Client: A phenylalanine sits on a helix at this site on a cyclase/dehydrase from Actinomycetota. How does the nanobody meet it and its neighbours?

The target: MIEIERVGRVNAPISDVWTVVSDANRAPDWFSFADRTDVIEGTGVGQRRTQHGRWDGKRSEIDQEIIEFIPDKLIAWKHTAERLNGKPAPVYSSSSVFRIELEPDGDATIVRLRTLQQPADTLRKIAMKLFGTRDITRRMEDSLHRLRSAVDGS

The starting nanobody: QVQLQESGGGLVQAGDSLRLSCTTSGSTSGIVLMGWFRQAPGEEREFGASISRGGITHYADSVKGRFTISRDNAKNTVYLQMNSLKAEDTAVYYCAALEPVNPTGTYFEKYWGQGTQVTVSS

Backbone model:
Amino acid sequence: MIEIERVGRVNAPISDVWTVVSDANRAPDWFSFADRTDVIEGTGVGQRRTQHGRWDGKRSEIDQEIIEFIPDKLIAWKHTAERLNGKPAPVYSSSSVFRIELEPDGDATIVRLRTLQQPADTLRKIAMKLFGTRDITRRMEDSLHRLRSAVDGS
Amino acid sequence: QVQLQESGGGLVQAGDSLRLSCTTSGSTSGIVLMGWFRQAPGEEREFGASISRGGITHYADSVKGRFTISRDNAKNTVYLQMNSLKAEDTAVYYCAALEPVNPTGTYFEKYWGQGTQVTVSS
Repeated sequence: MIEIERVGRVNAPISDVWTVVSDANRAPDWFSFADRTDVIEGTGVGQRRTQHGRWDGKRSEIDQEIIEFIPDKLIAWKHTAERLNGKPAPVYSSSSVFRIELEPDGDATIVRLRTLQQPADTLRKIAMKLFGTRDITRRMEDSLHRLRSAVDGS
Repeated sequence: QVQLQESGGGLVQAGDSLRLSCTTSGSTSGIVLMGWFRQAPGEEREFGASISRGGITHYADSVKGRFTISRDNAKNTVYLQMNSLKAEDTAVYYCAALEPVNPTGTYFEKYWGQGTQVTVSS
């Protein structure tokens, strides 16, 4: 199990932050993993989404299913399929989960972004630890930065 | 395409040393990590050792101290030096290589060689 985490403080009430981070349509405003996230069907736990983004010039599509949805506290999804430039991406992990966790801090909100990945084998685990975390951490940090503005400008 | 060819396997006696080679060919400039796995009859394929392009090595506990992985970038070759061989080291040894699909290394293609037999008699 490989976990990558970044934490930031957003100077806004938790309900305002929740409204932004839980809404797939707001992903382009703050979430640096996504140029767009489409809701395919459903609400809350079981909602299916497709996240569209880029990974170093390639178009990325990640099909997602919401597995935890606790208002003002937690939204998490698992990856159900991944594509690069329209074709199935190489398998790197037997499970991938992304979590957005909120905690109140007075009138502000602590936001924790986490990925949890189970590498498909030992060689991929080594490669992910050596090469695979820098872009994810950069996108998490950028997302936390953009979130501060996205909540203020909403 | 990347192709891997193992060589250097054979029959040796317990306590002997043996060096395996894995040569890569094709579009090899994208390979960032290479490693050796082994598979004894009736067993699952087991990680042995790996080496990154920059020379960072990892070893399974079962081979640490006895096996050494090294590379020669000019020859596109990775070596596994196996010392103090034991009967339990008998297996087919497979070379593997990882190439990132994207430059940041989030997704990797994996290539396998066809394997080379190592048999250690007691």

Consultant: All structures here are modelled, so every effect on binding is a prediction rather than a measurement. Numbering runs sequentially along each chain, without an antibody scheme.

That phenylalanine, F131, meets binder V32 in CDR1. Nearby, the target's helical L123, I126, A127 and L130 form a hydrophobic patch, covered by binder L33, F37, F47, I56, H58, L98 and F108. CDR3 also reaches the target's strands and loops, around D56, E82 and P90.

Client: What does T104L do in the first trial?

Consultant: Predicted binding is essentially unchanged. This CDR3 threonine touches target D56 and D135 and makes a backbone hydrogen bond to D56. Leucine keeps only the D135 contact, at no evident cost. The starting design remains the parent sequence, the one on which the next change is made.

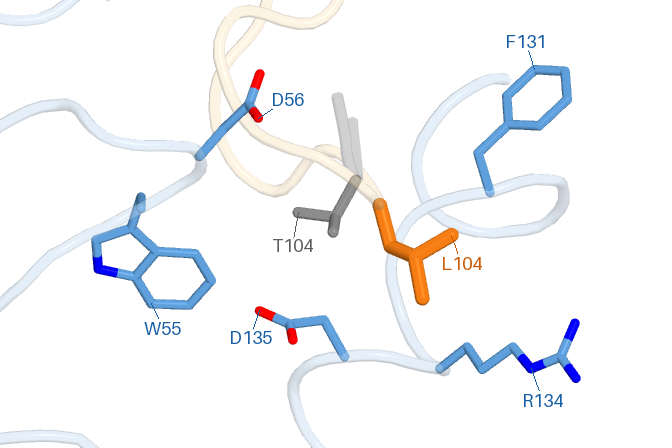
T104L beside target D56 and D135, with the old side chain gray, the new one orange and target residues blue. Here and below, any dashes link polar atoms that lie close in one sampled model; the text counts only contacts that most of the models share.

Client: And P103K, next door?

Consultant: It is predicted to bind better and is carried forward. Proline rests against target D56; lysine keeps that contact and adds a backbone hydrogen bond. Unlike proline, it has a backbone NH to donate, which may explain the gain. Its charge could suit aspartate too, though no salt bridge appears.

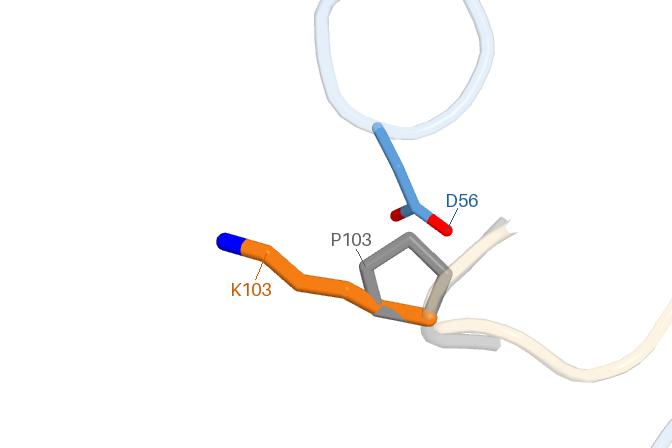
P103K beside target D56.

Client: How does Y107W fare?

Consultant: It underperforms in silico. The CDR3 tyrosine hydrogen-bonds to target E82 and lies against L84, A89, P90 and Y92. Tryptophan keeps the bond and reaches target W55, while binder V101 gains L84, but the ring leaves A89 and P90. Tyrosine probably fits that loop more closely, and it stays.

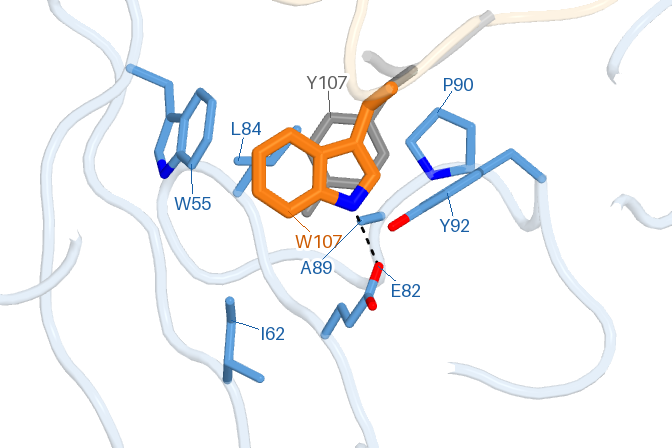
Y107W among target W55, E82, L84, A89, P90 and Y92.

Client: What about G105R in CDR3?

Consultant: It is about level by the score, so glycine stays. Glycine only grazes target F131 and G132. Arginine leans on F131, but binder V101 loses its backbone hydrogen bond to target K58, and the effects may cancel.

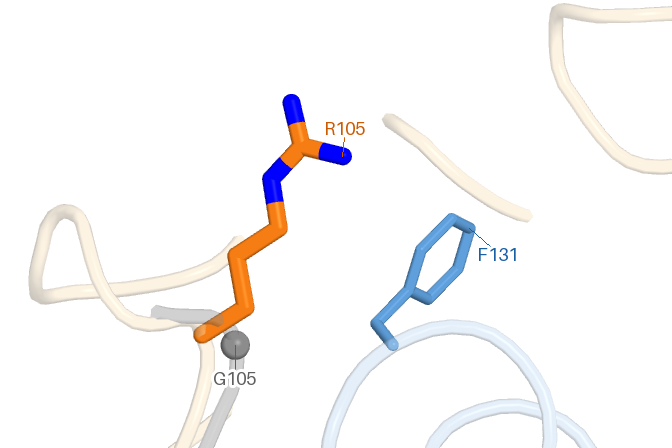
G105R beside target F131.

Client: And T104S?

Consultant: Predicted binding is about the same. Serine preserves the backbone bond to target D56 and the D135 contact, and adds W55, while binder V101 loses its bond to K58. Threonine's methyl group seems dispensable, but the parent sequence stands.

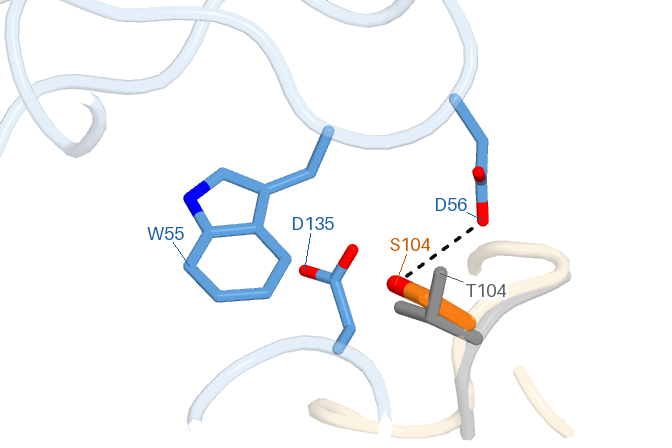
T104S with target W55, D56 and D135.

Client: What happens with V101G and G105I together?

Consultant: The pair is predicted to impair binding and is dropped. In the parent sequence, V101 touches target P90 and bonds to K58, while G105 skims F131 and G132. The variant cannot be placed reliably. Lost valine packing or added isoleucine bulk could be responsible.

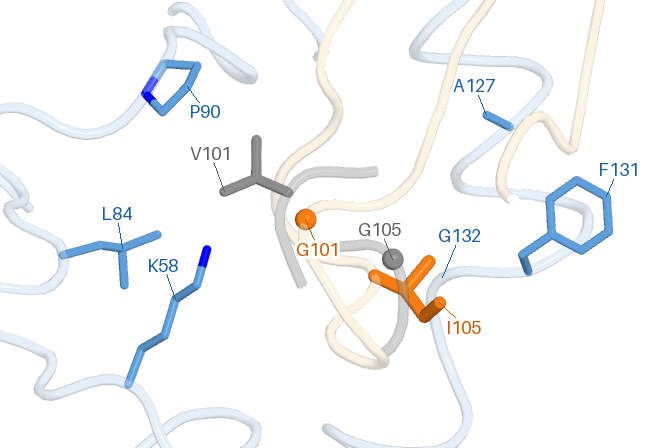
V101G and G105I with target K58, P90, F131 and G132.

Client: What comes of F108E?

Consultant: Predicted binding is greatly reduced, so phenylalanine stays. This CDR3 residue covers target A127 and F131 and forms a backbone hydrogen bond to R124. Glutamate yields no dependable binding geometry, plausibly because it puts a charge against a nonpolar surface.

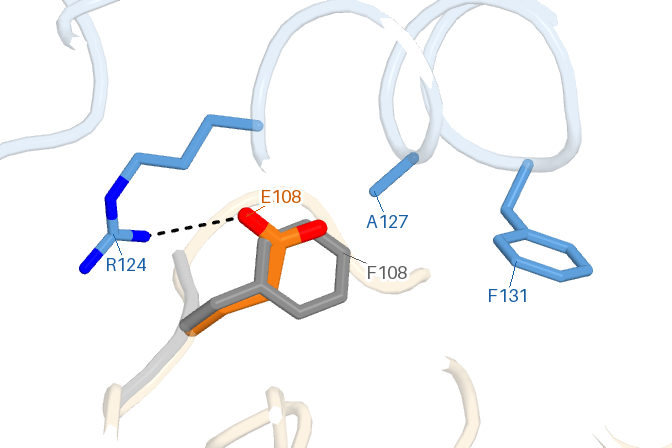
F108E with target R124, A127 and F131.

Client: How about S52Y with Y107R?

Consultant: This variant is far inferior by the score and is discarded. S52 in CDR2 hardly reaches target L130 and F131, whereas Y107 is well seated by E82 and Y92. The new arrangement is uncertain. Losing that ring may hurt, but so might crowding at position 52.

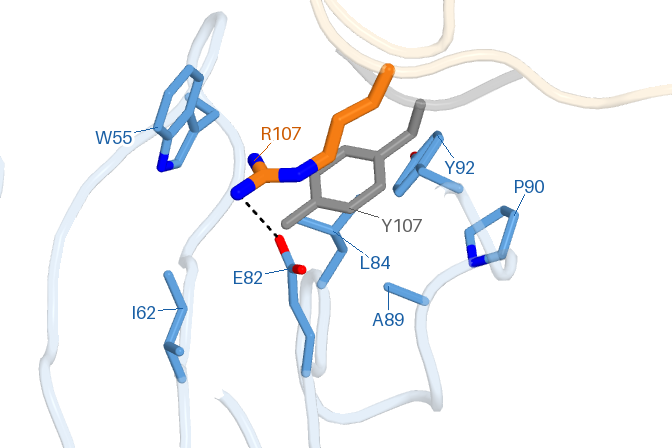
Y107R among target E82, L84, A89, P90 and Y92.

Client: And L33F with H58Y?

Consultant: The pair is predicted to bind much worse, and neither is kept. L33 in CDR1 nestles against target L123, I126 and A127, and H58 in CDR2 meets I126 and L130. No trustworthy complex emerges. Larger rings may crowd the helix, though the trial cannot separate their effects.

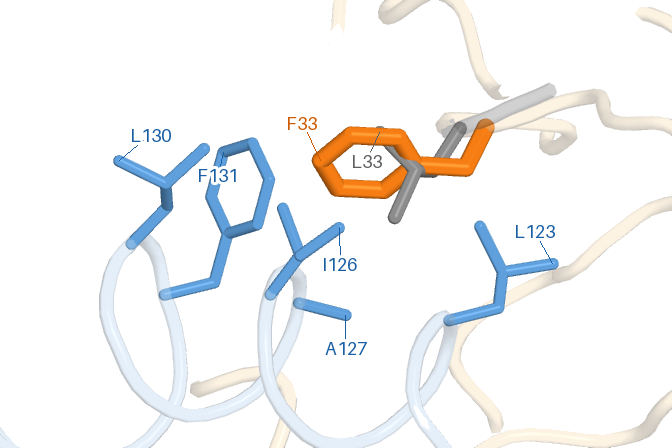
L33F with target L123, I126, A127, L130 and F131.

Client: What does V32W do?

Consultant: Predicted binding is greatly improved, and W32 joins the parent sequence alongside K103. Valine and tryptophan both contact target F131, so the contacts alone do not explain the gain; the broad indole probably covers the phenyl ring more fully. This comes despite binder L98 losing contact with target R124, and V101 losing its bond to K58.

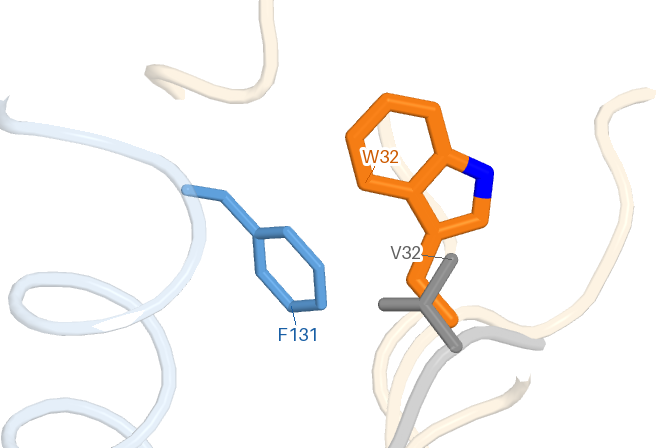
V32W beside target F131.

Client: How does V101Y compare?

Consultant: It underperforms the new parent sequence in silico and is set aside. Valine touches target K58 and P90. Tyrosine keeps both and adds L84, and binder T106 gains a hydrogen bond to target W55. These contacts leave the decline unexplained: touching more need not mean fitting better.

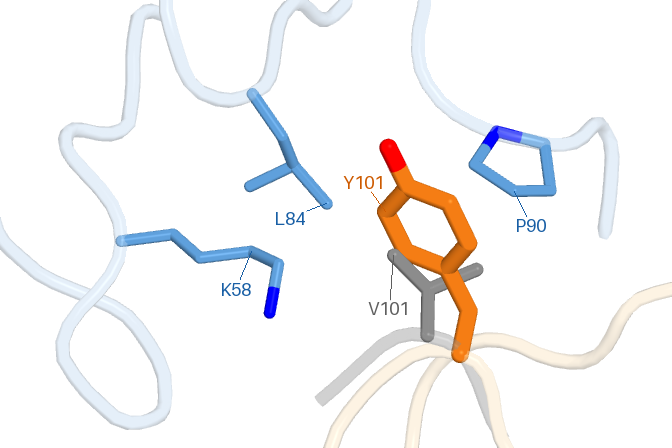
V101Y with target K58, L84 and P90.

Client: What about L98P, near the base of CDR3?

Consultant: It is predicted to impair binding severely, so leucine remains. Leucine sits against target L123, while proline makes no lasting contact. The nanobody shifts, with I56 leaving target L130 and V101 leaving K58 and P90. Proline's constrained backbone may redirect the loop.

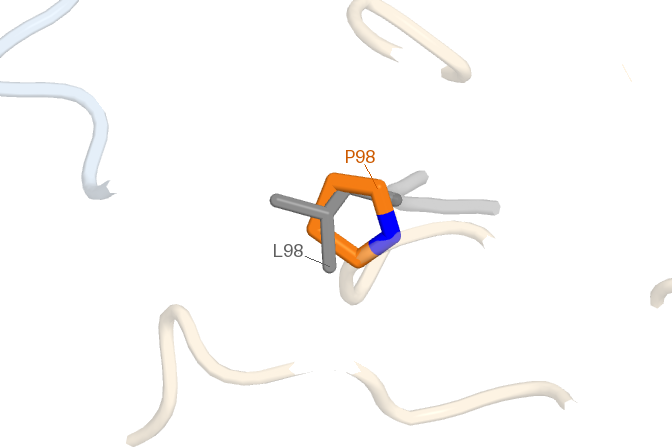
L98P, with the old binder laid onto the new pose and no target residue near enough to draw.

Client: And N102H with T104H?

Consultant: Together they outperform the parent sequence in silico, and both are carried forward. Beforehand, each of these CDR3 residues touches only target D56. Both histidines keep D56 and reach W55, and H104 hydrogen-bonds to D135 and the backbone of D56. Binder T106 trades target W55 for Y92, and V101 leaves K58. Rings that can both pack and hydrogen-bond seem suited to this aromatic, acidic corner, but neither change can be credited alone.

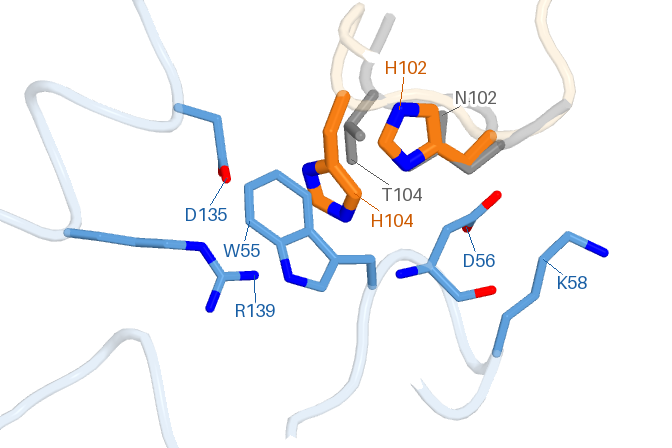
N102H and T104H with target W55, D56, K58 and D135.

Client: What is the effect of V101D?

Consultant: Predicted binding is sharply reduced, and valine is retained. It rests on target P90, whereas aspartate leaves the nanobody without a convincing placement. A carboxylate is probably costly beside that nonpolar ring.

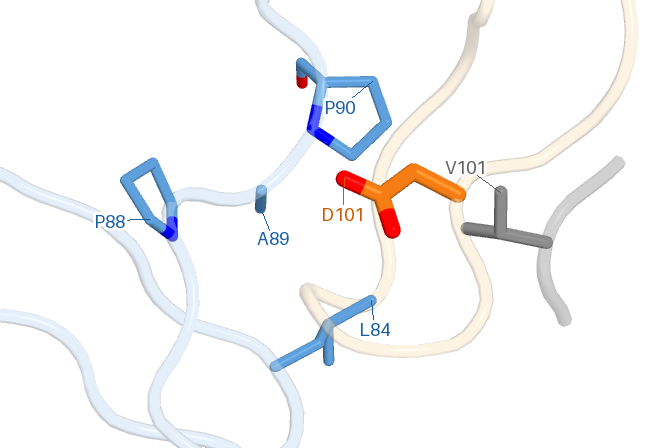
V101D laid onto the earlier design's pose, with target L84, P88, A89 and P90.

Client: How do F108Y and E109I do together?

Consultant: They are predicted to bind far worse and are not adopted. Tyrosine keeps target A127 and the backbone bond to R124 but loses F131. Isoleucine gives up glutamate's contact with target P90, while binder K110 now presses against the like-charged target R124. Either change could drive the decline.

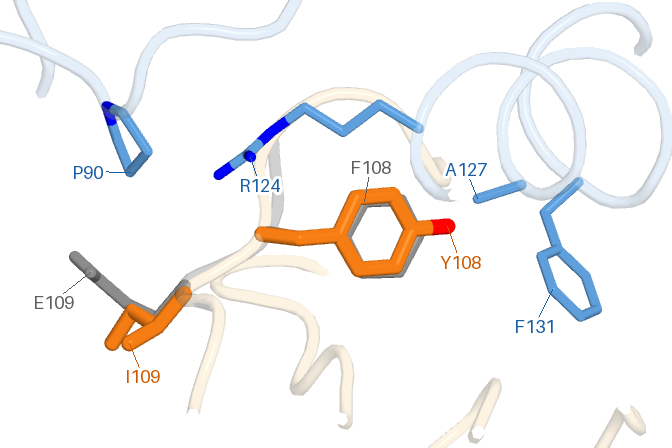
F108Y and E109I with target P90, R124, A127 and F131.

Client: And L98S?

Consultant: It is much inferior by the score and is dropped. In this parent sequence, leucine contacts target L123 and R124; with serine, the docking is unresolved. Since proline also fares poorly here, leucine's hydrophobic bulk probably matters beyond any backbone effect.

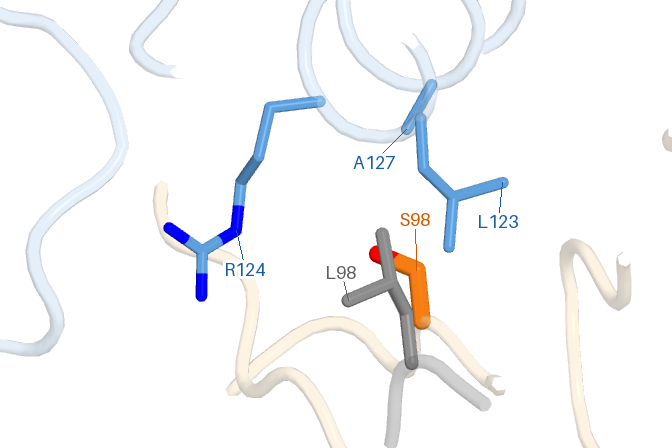
L98S with target L123, R124 and A127.

Client: What about L33N?

Consultant: It underperforms heavily in silico, so leucine stays against target L123, I126 and A127. The variant has no reliable modelled position. Asparagine is similar in size but polar, and likely finds no hydrogen-bond partners among those side chains.

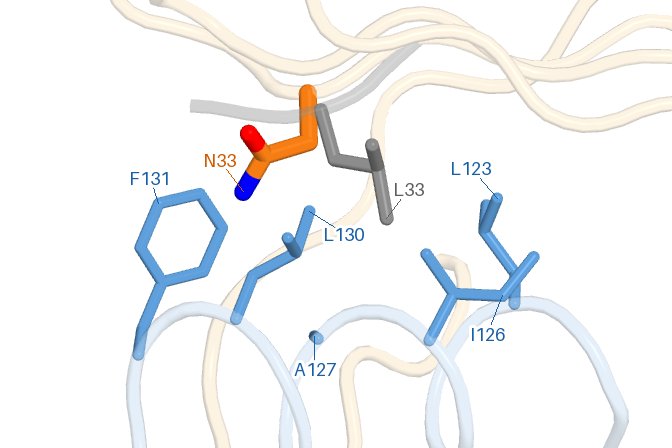
L33N laid onto the earlier design's pose, with target L123, I126 and A127.

Client: Which design comes out best overall?

Consultant: The one carrying V32W, N102H, P103K and T104H. It is predicted to bind far better than the start, and its interface is modelled with confidence.

Its sequence: QVQLQESGGGLVQAGDSLRLSCTTSGSTSGIWLMGWFRQAPGEEREFGASISRGGITHYADSVKGRFTISRDNAKNTVYLQMNSLKAEDTAVYYCAALEPVHKHGTYFEKYWGQGTQVTVSS

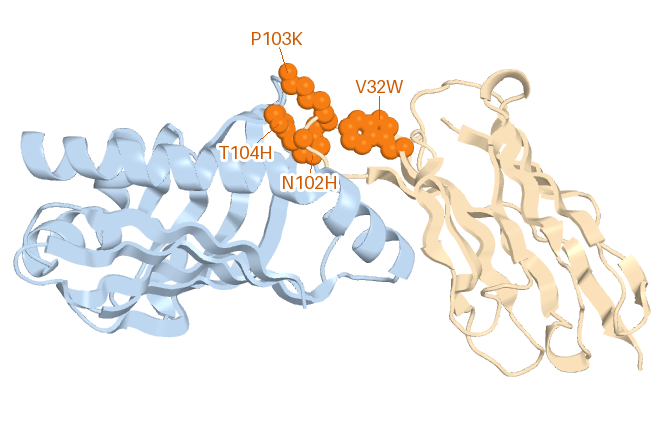
The whole final complex, with the target pale blue, the binder pale orange and side chains that differ from the start as orange spheres.

Client: So what does this target want from a binder?

Consultant: The predictions favor nonpolar cover for its helical patch: binder W32 and F108 against target F131, and leucines at 33 and 98 against L123. Binder F37, F47, I56 and H58 extend that cover, and K110 forms a salt bridge with target D121, though none of these is tested alone.

Around target W55, D56 and D135, they favor the histidine pair at binder 102 and 104, with lysine at 103 making a backbone hydrogen bond. Near target E82 and P90, they favor tyrosine at binder 107 and a compact valine at 101.

They argue against polar or charged replacements at binder 33, 98, 101 and 108, and against proline at 98. Extra bulk depends on location: a large ring is predicted to improve binding at 32, but tyrosine at 101 and tryptophan at 107 are predicted to impair it.